# Nanobody variants against H+-ATPase subunit F

The target is H+-ATPase subunit F/Vma7 from Actinomycetes.

Target sequence: MARVAAIGERPRVAGLATAGVLVLPVTGPQDVRAAWARLPEDVGLVLLTPEAAGALPPETLDGPEPLLVVMPP

Starting nanobody, numbered sequentially along the chain: QVQLVESGGGLVQAGGSLRLSCTASGRTDDIYYDAWFRQAPGKERDRVSAINPYDDSPWYHDSVKGRFTISRDNAKNTVYLQMNSLKPEDTAVYYCAARSRLLGFILIISRYWGQGTQVTVSS

Computed backbone of the complex, before any changes:
């Protein structure tokens, strides 16, 4: 089974840990890219805050894996 | 079902301007308009401009920055690309792109493409 991760601002994502989501809190665009690079290979779905999605390169958003979902604002 | 239709392409001399439109029809609350791409013959499809999902700010590829402007009119379900100071290197088929939205979430794996509109810039 693939894991679920979340990348974004701590207030938006911290509570997801109680649901078993691998939470990667970030405070800026470079943090987002670093968190992305460190995702474990068994992560199949990533939840992104809108700010986190806006910080990733376009080609990353267009990639086939992992599956990406952007949270509502 | 959602349909994307591009318009506004054509033949223009270098230095000229064109305005591309991409109109969506169908269940418009189910889509997120995000980008314009282009593809020249024998080349890969490249992202030209995009709308940032956080603050709707525009992103531009360096090759078009300062010359192209992306905008969105949600009331008309339309995305625009204003192209000024066109160069022969801008010659390509231009595609608008969108993604599905479910319960406010944008599903990145989903991707809708329009049919494309040809832009030809002569020197």
């Amino acid at each position: 089974m693939a894991r679920v991760a979340a990348i974004g601002e701590r207030p938006r994502v911290a509570g997801l840990a109680t649901a078993g989501v691998l939470v990667l809190p970030v405070t800026g665009p470079q943090d987002v890219r670093a968190a992305w690079a460190r995702l474990p290979e068994d992560v199949g779905l990533v939840l992104l805050t809108p700010e986190a999605a806006g910080a990733l390169p376009p080609e990353t958003l267009d990639g086939p894996e992992p599956l990406l979902v952007v949270m509502p604002p | 079902q959602v349909q994307l239709v591009e318009s506004g392409g054509g033949l223009v001399q270098a230095g000229g301007s064109l305005r591309l439109s991409c109109t969506a029809s169908g269940r418009t609350d189910d889509i997120y308009y995000d980008a314009w791409f282009r593809q020249a013959p024998g080349k890969e499809r490249d992202r030209v401009s995009a709308i940032n999902p956080y603050d709707d700010s525009p992103w531009y590829h360096d090759s078009v920055k300062g010359r192209f402007t992306i905008s969105r009119d949600n009331a008309k379900n339309t995305v625009y690309l204003q192209m000024n100071s066109l160069k022969p290197e801008d010659t390509a088929v231009y595609y608008c792109a969108a993604r599905s939205r479910l319960l406010g979430f944008i599903l990145i794996i989903s991707r809708y493409w329009g049919q494309g509109t040809q832009v030809t810039v002569s020197s």

All structures and changes in binding here come from computation, not measurement.

## The CDR2 and CDR3 loops

The first variant is Asn52Trp + Ile109Glu, in the binder's CDR2 and CDR3 respectively. The starting design cannot be placed reliably on the target, so its contacts are unknown. The mutant is predicted to bind less avidly than the start. Its placement is also uncertain, leaving the loss unexplained.

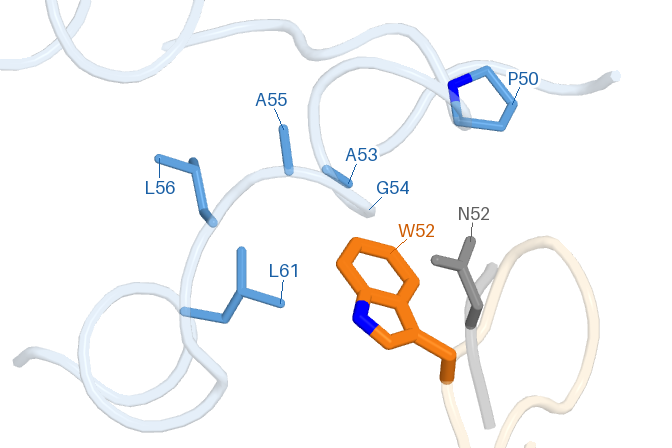
Asn52Trp near target Pro50, Ala53, Gly54 and Leu61, with the old side chain gray, the new one orange and target residues blue. Here and below, any dashes link polar atoms that lie close in one sampled model; the text goes by what most predictions agree on, which may be fewer bonds.

Gly104Val + Ile106Val adds a branched side chain at one CDR3 position and shortens another. The variant shows poorer predicted binding than the start, again without a dependable structure to say why.

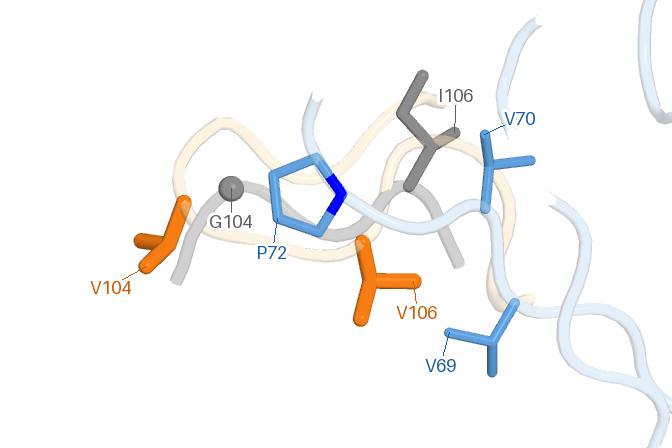
Gly104Val + Ile106Val beside target Val69, Val70 and Pro72.

Leu103Tyr + Phe105Leu + Leu107Thr moves an aromatic ring along CDR3 and adds two hydroxyls. It is expected to show weaker binding than the start, which remains the current lead. No clear binding mode emerges.

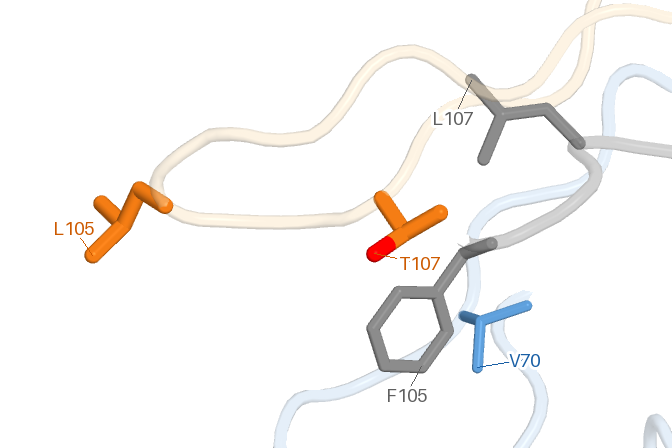
Phe105Leu and Leu107Thr near target Val70, with the old binder laid onto the new pose.

Gly104Arg + Ile108Val adds a positive charge to CDR3 and trims a hydrophobic side chain. The pair is predicted to hurt binding, with no trustworthy contacts to interpret.

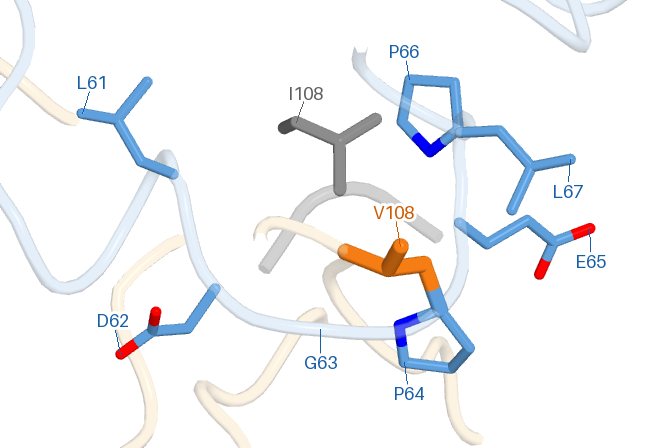
Ile108Val near target Leu61 through Leu67, with the old binder superimposed on the new pose.

Tyr54Arg + Ile109Asn puts a positive charge in CDR2 and a small amide in CDR3. The mutant is expected to bind far more avidly than the start and becomes the current lead. The binder now has a defined position. Its Arg54 rests against target Pro50 and Glu51 on a helix, forming a salt bridge with the glutamate. Its Asn109 lies against target Leu67 and hydrogen-bonds to the backbone of Leu68 in a strand. An isoleucine side chain cannot make that bond, so the amide plausibly fixes the alignment of CDR3.

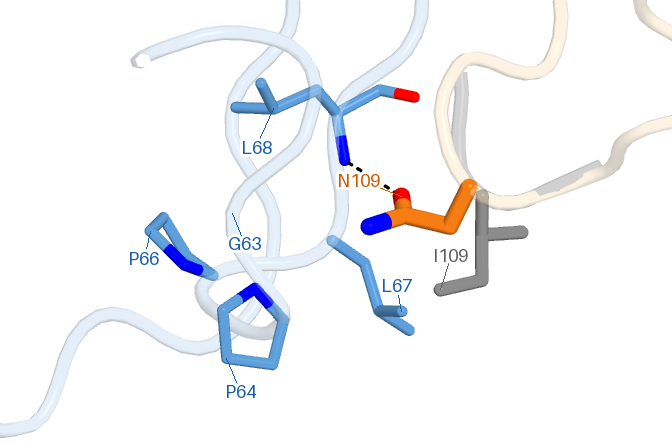
Ile109Asn among target Gly63, Pro64, Pro66, Leu67 and Leu68.

Leu107His + Asn109Asp replaces that amide and a leucine that touches target Val69. The variant shows much poorer predicted binding and loses its defined position. Aspartate resembles asparagine in shape but cannot donate a side-chain hydrogen bond to a backbone carbonyl, while histidine is a more polar partner for valine. Either could contribute.

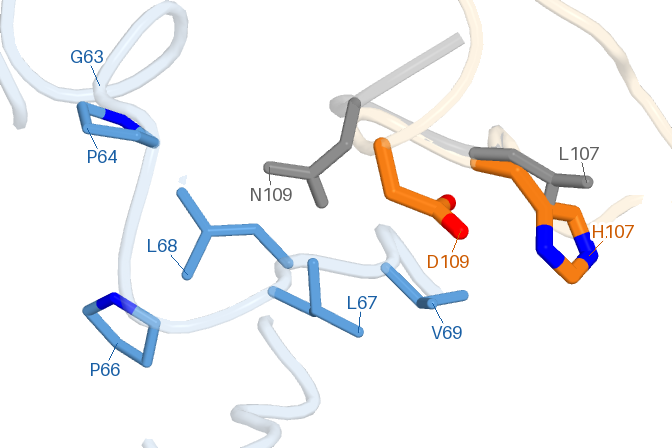
Leu107His + Asn109Asp near target Gly63 and Pro66 through Val69.

## CDR2 and the target helix

Arg54Tyr restores the original residue in place of the arginine that contacts target Pro50 and Glu51. It is predicted to show weaker binding than the current lead. Tyrosine touches both residues but trades the salt bridge for a hydrogen bond, which may explain the loss, although binder Asn109 gains a bond to the backbone of target Gly63. This variant differs from the start only by Ile109Asn, so that substitution alone is enough to give a defined modelled complex.

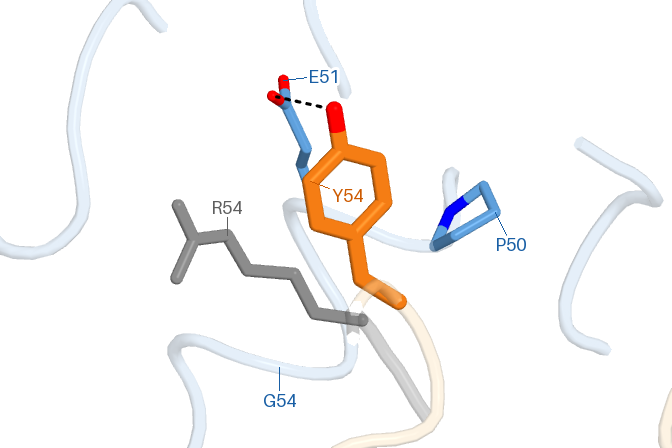
Arg54Tyr beside target Pro50, Glu51 and Gly54.

Asn52Thr + Arg54Gln changes the same arginine and an asparagine that touches target Gly54 and hydrogen-bonds to its backbone. The pair is computed to hurt binding greatly, and the binder can no longer be placed with confidence. Disturbing two polar contacts with the helix at once may be responsible.

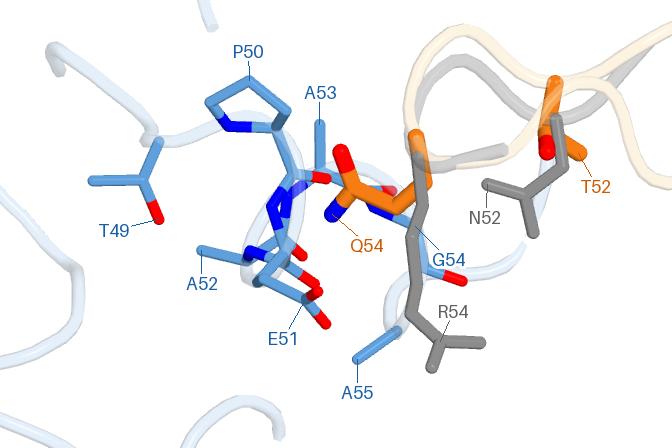
Asn52Thr + Arg54Gln near target Thr49 through Ala55, with the variant laid onto the earlier design's pose.

Pro53Ile + Ile106Leu alters a proline resting on target Ala53 and an isoleucine that meets target Val70 through both packing and a backbone-to-backbone hydrogen bond. The mutant is expected to bind more avidly and becomes the current lead. Binder Leu106 keeps both interactions, while Ile53 reaches target Val70 as well as Ala53. Elsewhere, binder Asn109 gains a bond to the backbone of target Gly63, and binder Asn52 stops packing against target Gly54. A better hydrophobic fit around Val70 is a possible cause, though neither substitution is tested alone.

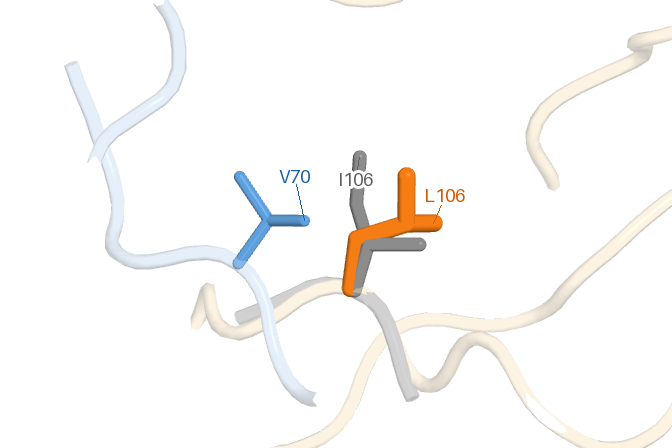
Ile106Leu against target Val70.

## The target strand and neighboring helices

Gly104Val + Ile108Trp enlarges two CDR3 residues. The glycine only grazes target Val70, Met71 and Pro72, whereas the isoleucine sits among target Leu61, Leu68 and Val70 and pairs its backbone with Leu68. The variant shows much poorer predicted binding, with no reliable placement. Tryptophan may be too bulky for that patch, or valine may prevent a backbone turn that glycine allows.

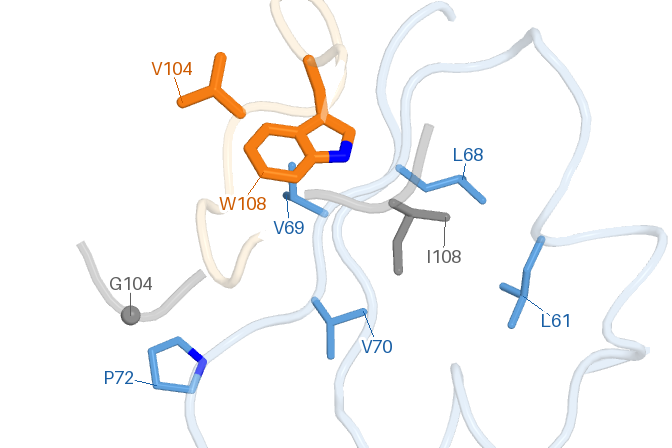
Gly104Val + Ile108Trp near target Leu61, Leu68, Val70 and Pro72, overlaid on the earlier design's pose.

Ser100Ala + Asn109Arg + Arg111Ser also lies in CDR3. Ser100 has no consistent contact, Asn109 bonds to the backbone of target Gly63, Pro66 and Leu68, and Arg111 forms a salt bridge with target Asp62. The variant is expected to show far weaker binding than the current lead, and its binding mode is unresolved. Arginine is probably too long to reproduce the asparagine's bonds, and serine cannot replace the salt bridge.

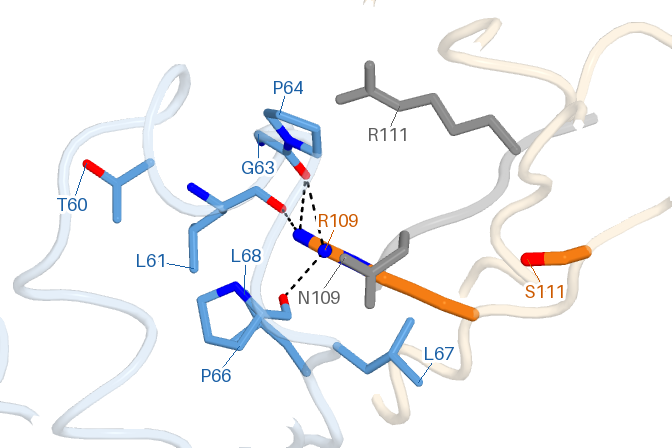
Asn109Arg and Arg111Ser near target Leu61, Gly63, Pro66 and Leu68.

Ile53Thr + Arg54Gln changes the CDR2 isoleucine touching target Ala53 and Val70, and the arginine lying against target Pro50 and Glu51. The pair is predicted to hurt binding greatly. Gln54 keeps both neighbors, but Thr53 only brushes target Ala53 and Gly54 and no longer reaches Val70. This suggests that a small polar side chain suits this nonpolar spot poorly.

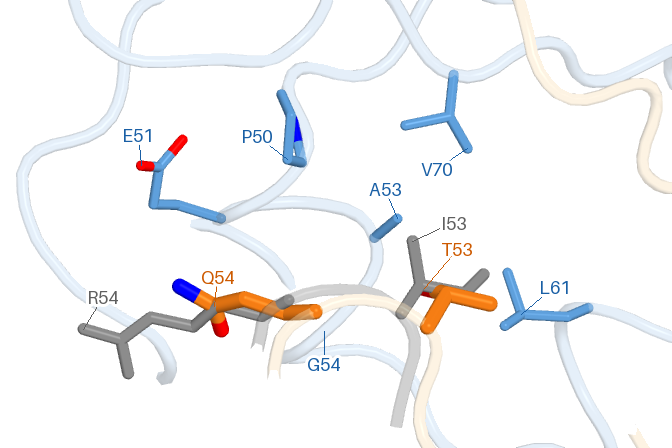
Ile53Thr + Arg54Gln near target Pro50, Glu51, Ala53, Gly54 and Val70.

Phe105Asp + Asn109Leu replaces the ring covering target Val69, Met71 and Pro72, along with the amide that bonds to the target backbone. The mutant is predicted to bind far less avidly than the current lead. No dependable complex results, probably because a charge now faces a hydrophobic surface and a hydrocarbon faces backbone groups that need hydrogen bonds.

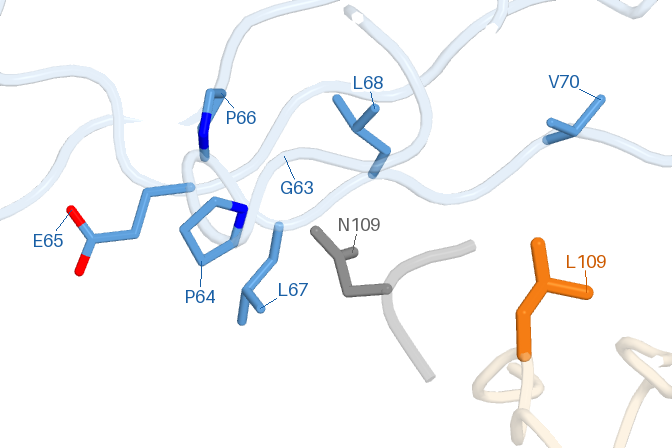
Asn109Leu near target Gly63 through Leu68, with the variant superimposed on the earlier design's pose.

Gly104Glu + Leu107Lys introduces charges at the glycine skimming target Val70 through Pro72 and at the leucine touching target Val69. The variant shows much poorer computed binding and cannot be positioned reliably. Burying either charge against this nonpolar strand is likely to be costly, and losing glycine's flexibility may add to that.

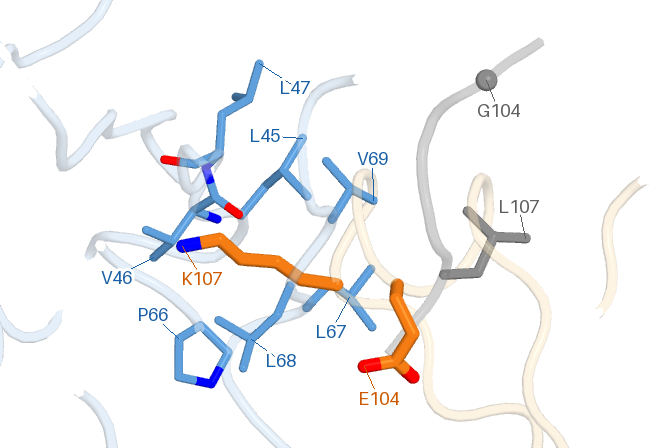
Gly104Glu + Leu107Lys near target Leu45 through Leu47 and Pro66 through Val69, overlaid on the earlier design's pose.

## CDR1 and CDR2

Arg54Gln is next made alone. In the current lead, the arginine touches target Pro50 and Glu51 without the salt bridge seen earlier. The variant is expected to show stronger binding and becomes the current lead. Glutamine touches the same residues, so the contacts do not explain the gain. The result does implicate Ile53Thr in the loss with Ile53Thr + Arg54Gln. It also casts suspicion on Asn52Thr, though that was tested in a different background.

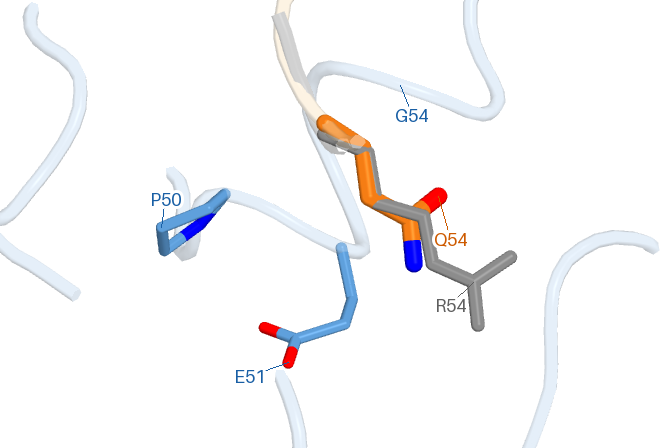
Arg54Gln beside target Pro50, Glu51 and Gly54.

Tyr33Leu + Ile53Pro + Asp55Gly restores proline where isoleucine touches target Ala53 and Val70. Neither Tyr33 in CDR1 nor Asp55 in CDR2 has a lasting target contact. The combination is predicted to help binding and is kept. Pro53 touches target Ala53 and Leu61, while Leu33 and Gly55 still make no steady contact. Altered loop shape or less negative charge near an acidic target might help, but no single substitution can take the credit.

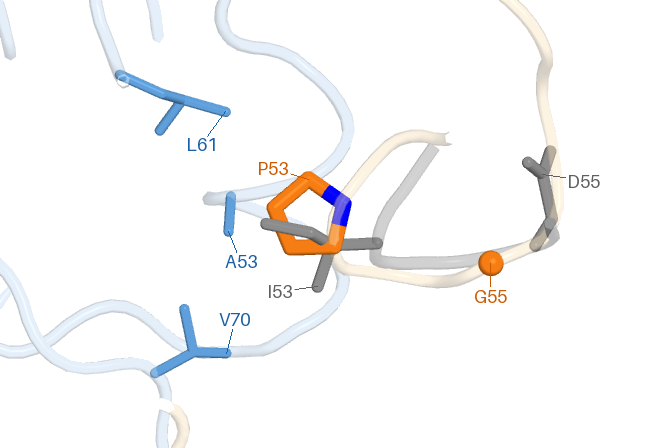
Ile53Pro and Asp55Gly with target Ala53, Leu61 and Val70.

## The whole interface

This last variant is the best overall, with a confidently modelled interface and far better predicted binding than the start. It carries Tyr33Leu + Tyr54Gln + Asp55Gly + Ile106Leu + Ile109Asn.

Final sequence: QVQLVESGGGLVQAGGSLRLSCTASGRTDDIYLDAWFRQAPGKERDRVSAINPQGDSPWYHDSVKGRFTISRDNAKNTVYLQMNSLKPEDTAVYYCAARSRLLGFLLINSRYWGQGTQVTVSS

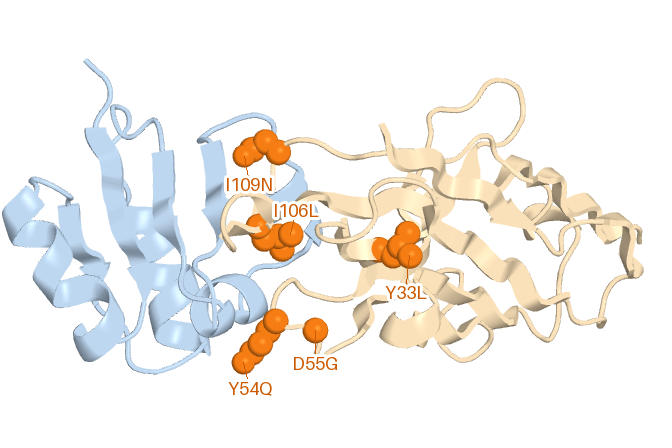
The final complex, with the target pale blue, the binder pale orange and side chains that differ from the start as orange spheres.

The predictions favor a CDR3 that runs along the target strand, with the backbones of binder Leu106 and Ile108 bonded to target Val70 and Leu68 respectively. Binder positions 105 to 108 suit hydrophobic side chains that cover the strand and nearby target Leu61. At binder position 109 they favor asparagine, a small neutral amide able to bond to the backbone of target Gly63, Pro66 and Leu68. In the final model, binder Arg47, Arg99 and Arg111 form salt bridges with target Asp62, and binder Trp59 rests on target Pro58, though none of these is tested individually.

In CDR2, the predictions favor Asn52 for its bond to the backbone of target Gly54, and a nonpolar proline or isoleucine at position 53. At position 54, facing target Pro50 and Glu51, arginine fares better than tyrosine, and glutamine better than arginine in a later background.

They disfavor threonine at binder position 53. On the less certain evidence of combined substitutions, they also disfavor replacing binder Asn52, Gly104 or Arg111, putting polar or charged residues at 105 or 107, placing tryptophan at 108, and giving 109 a charged or purely hydrophobic side chain.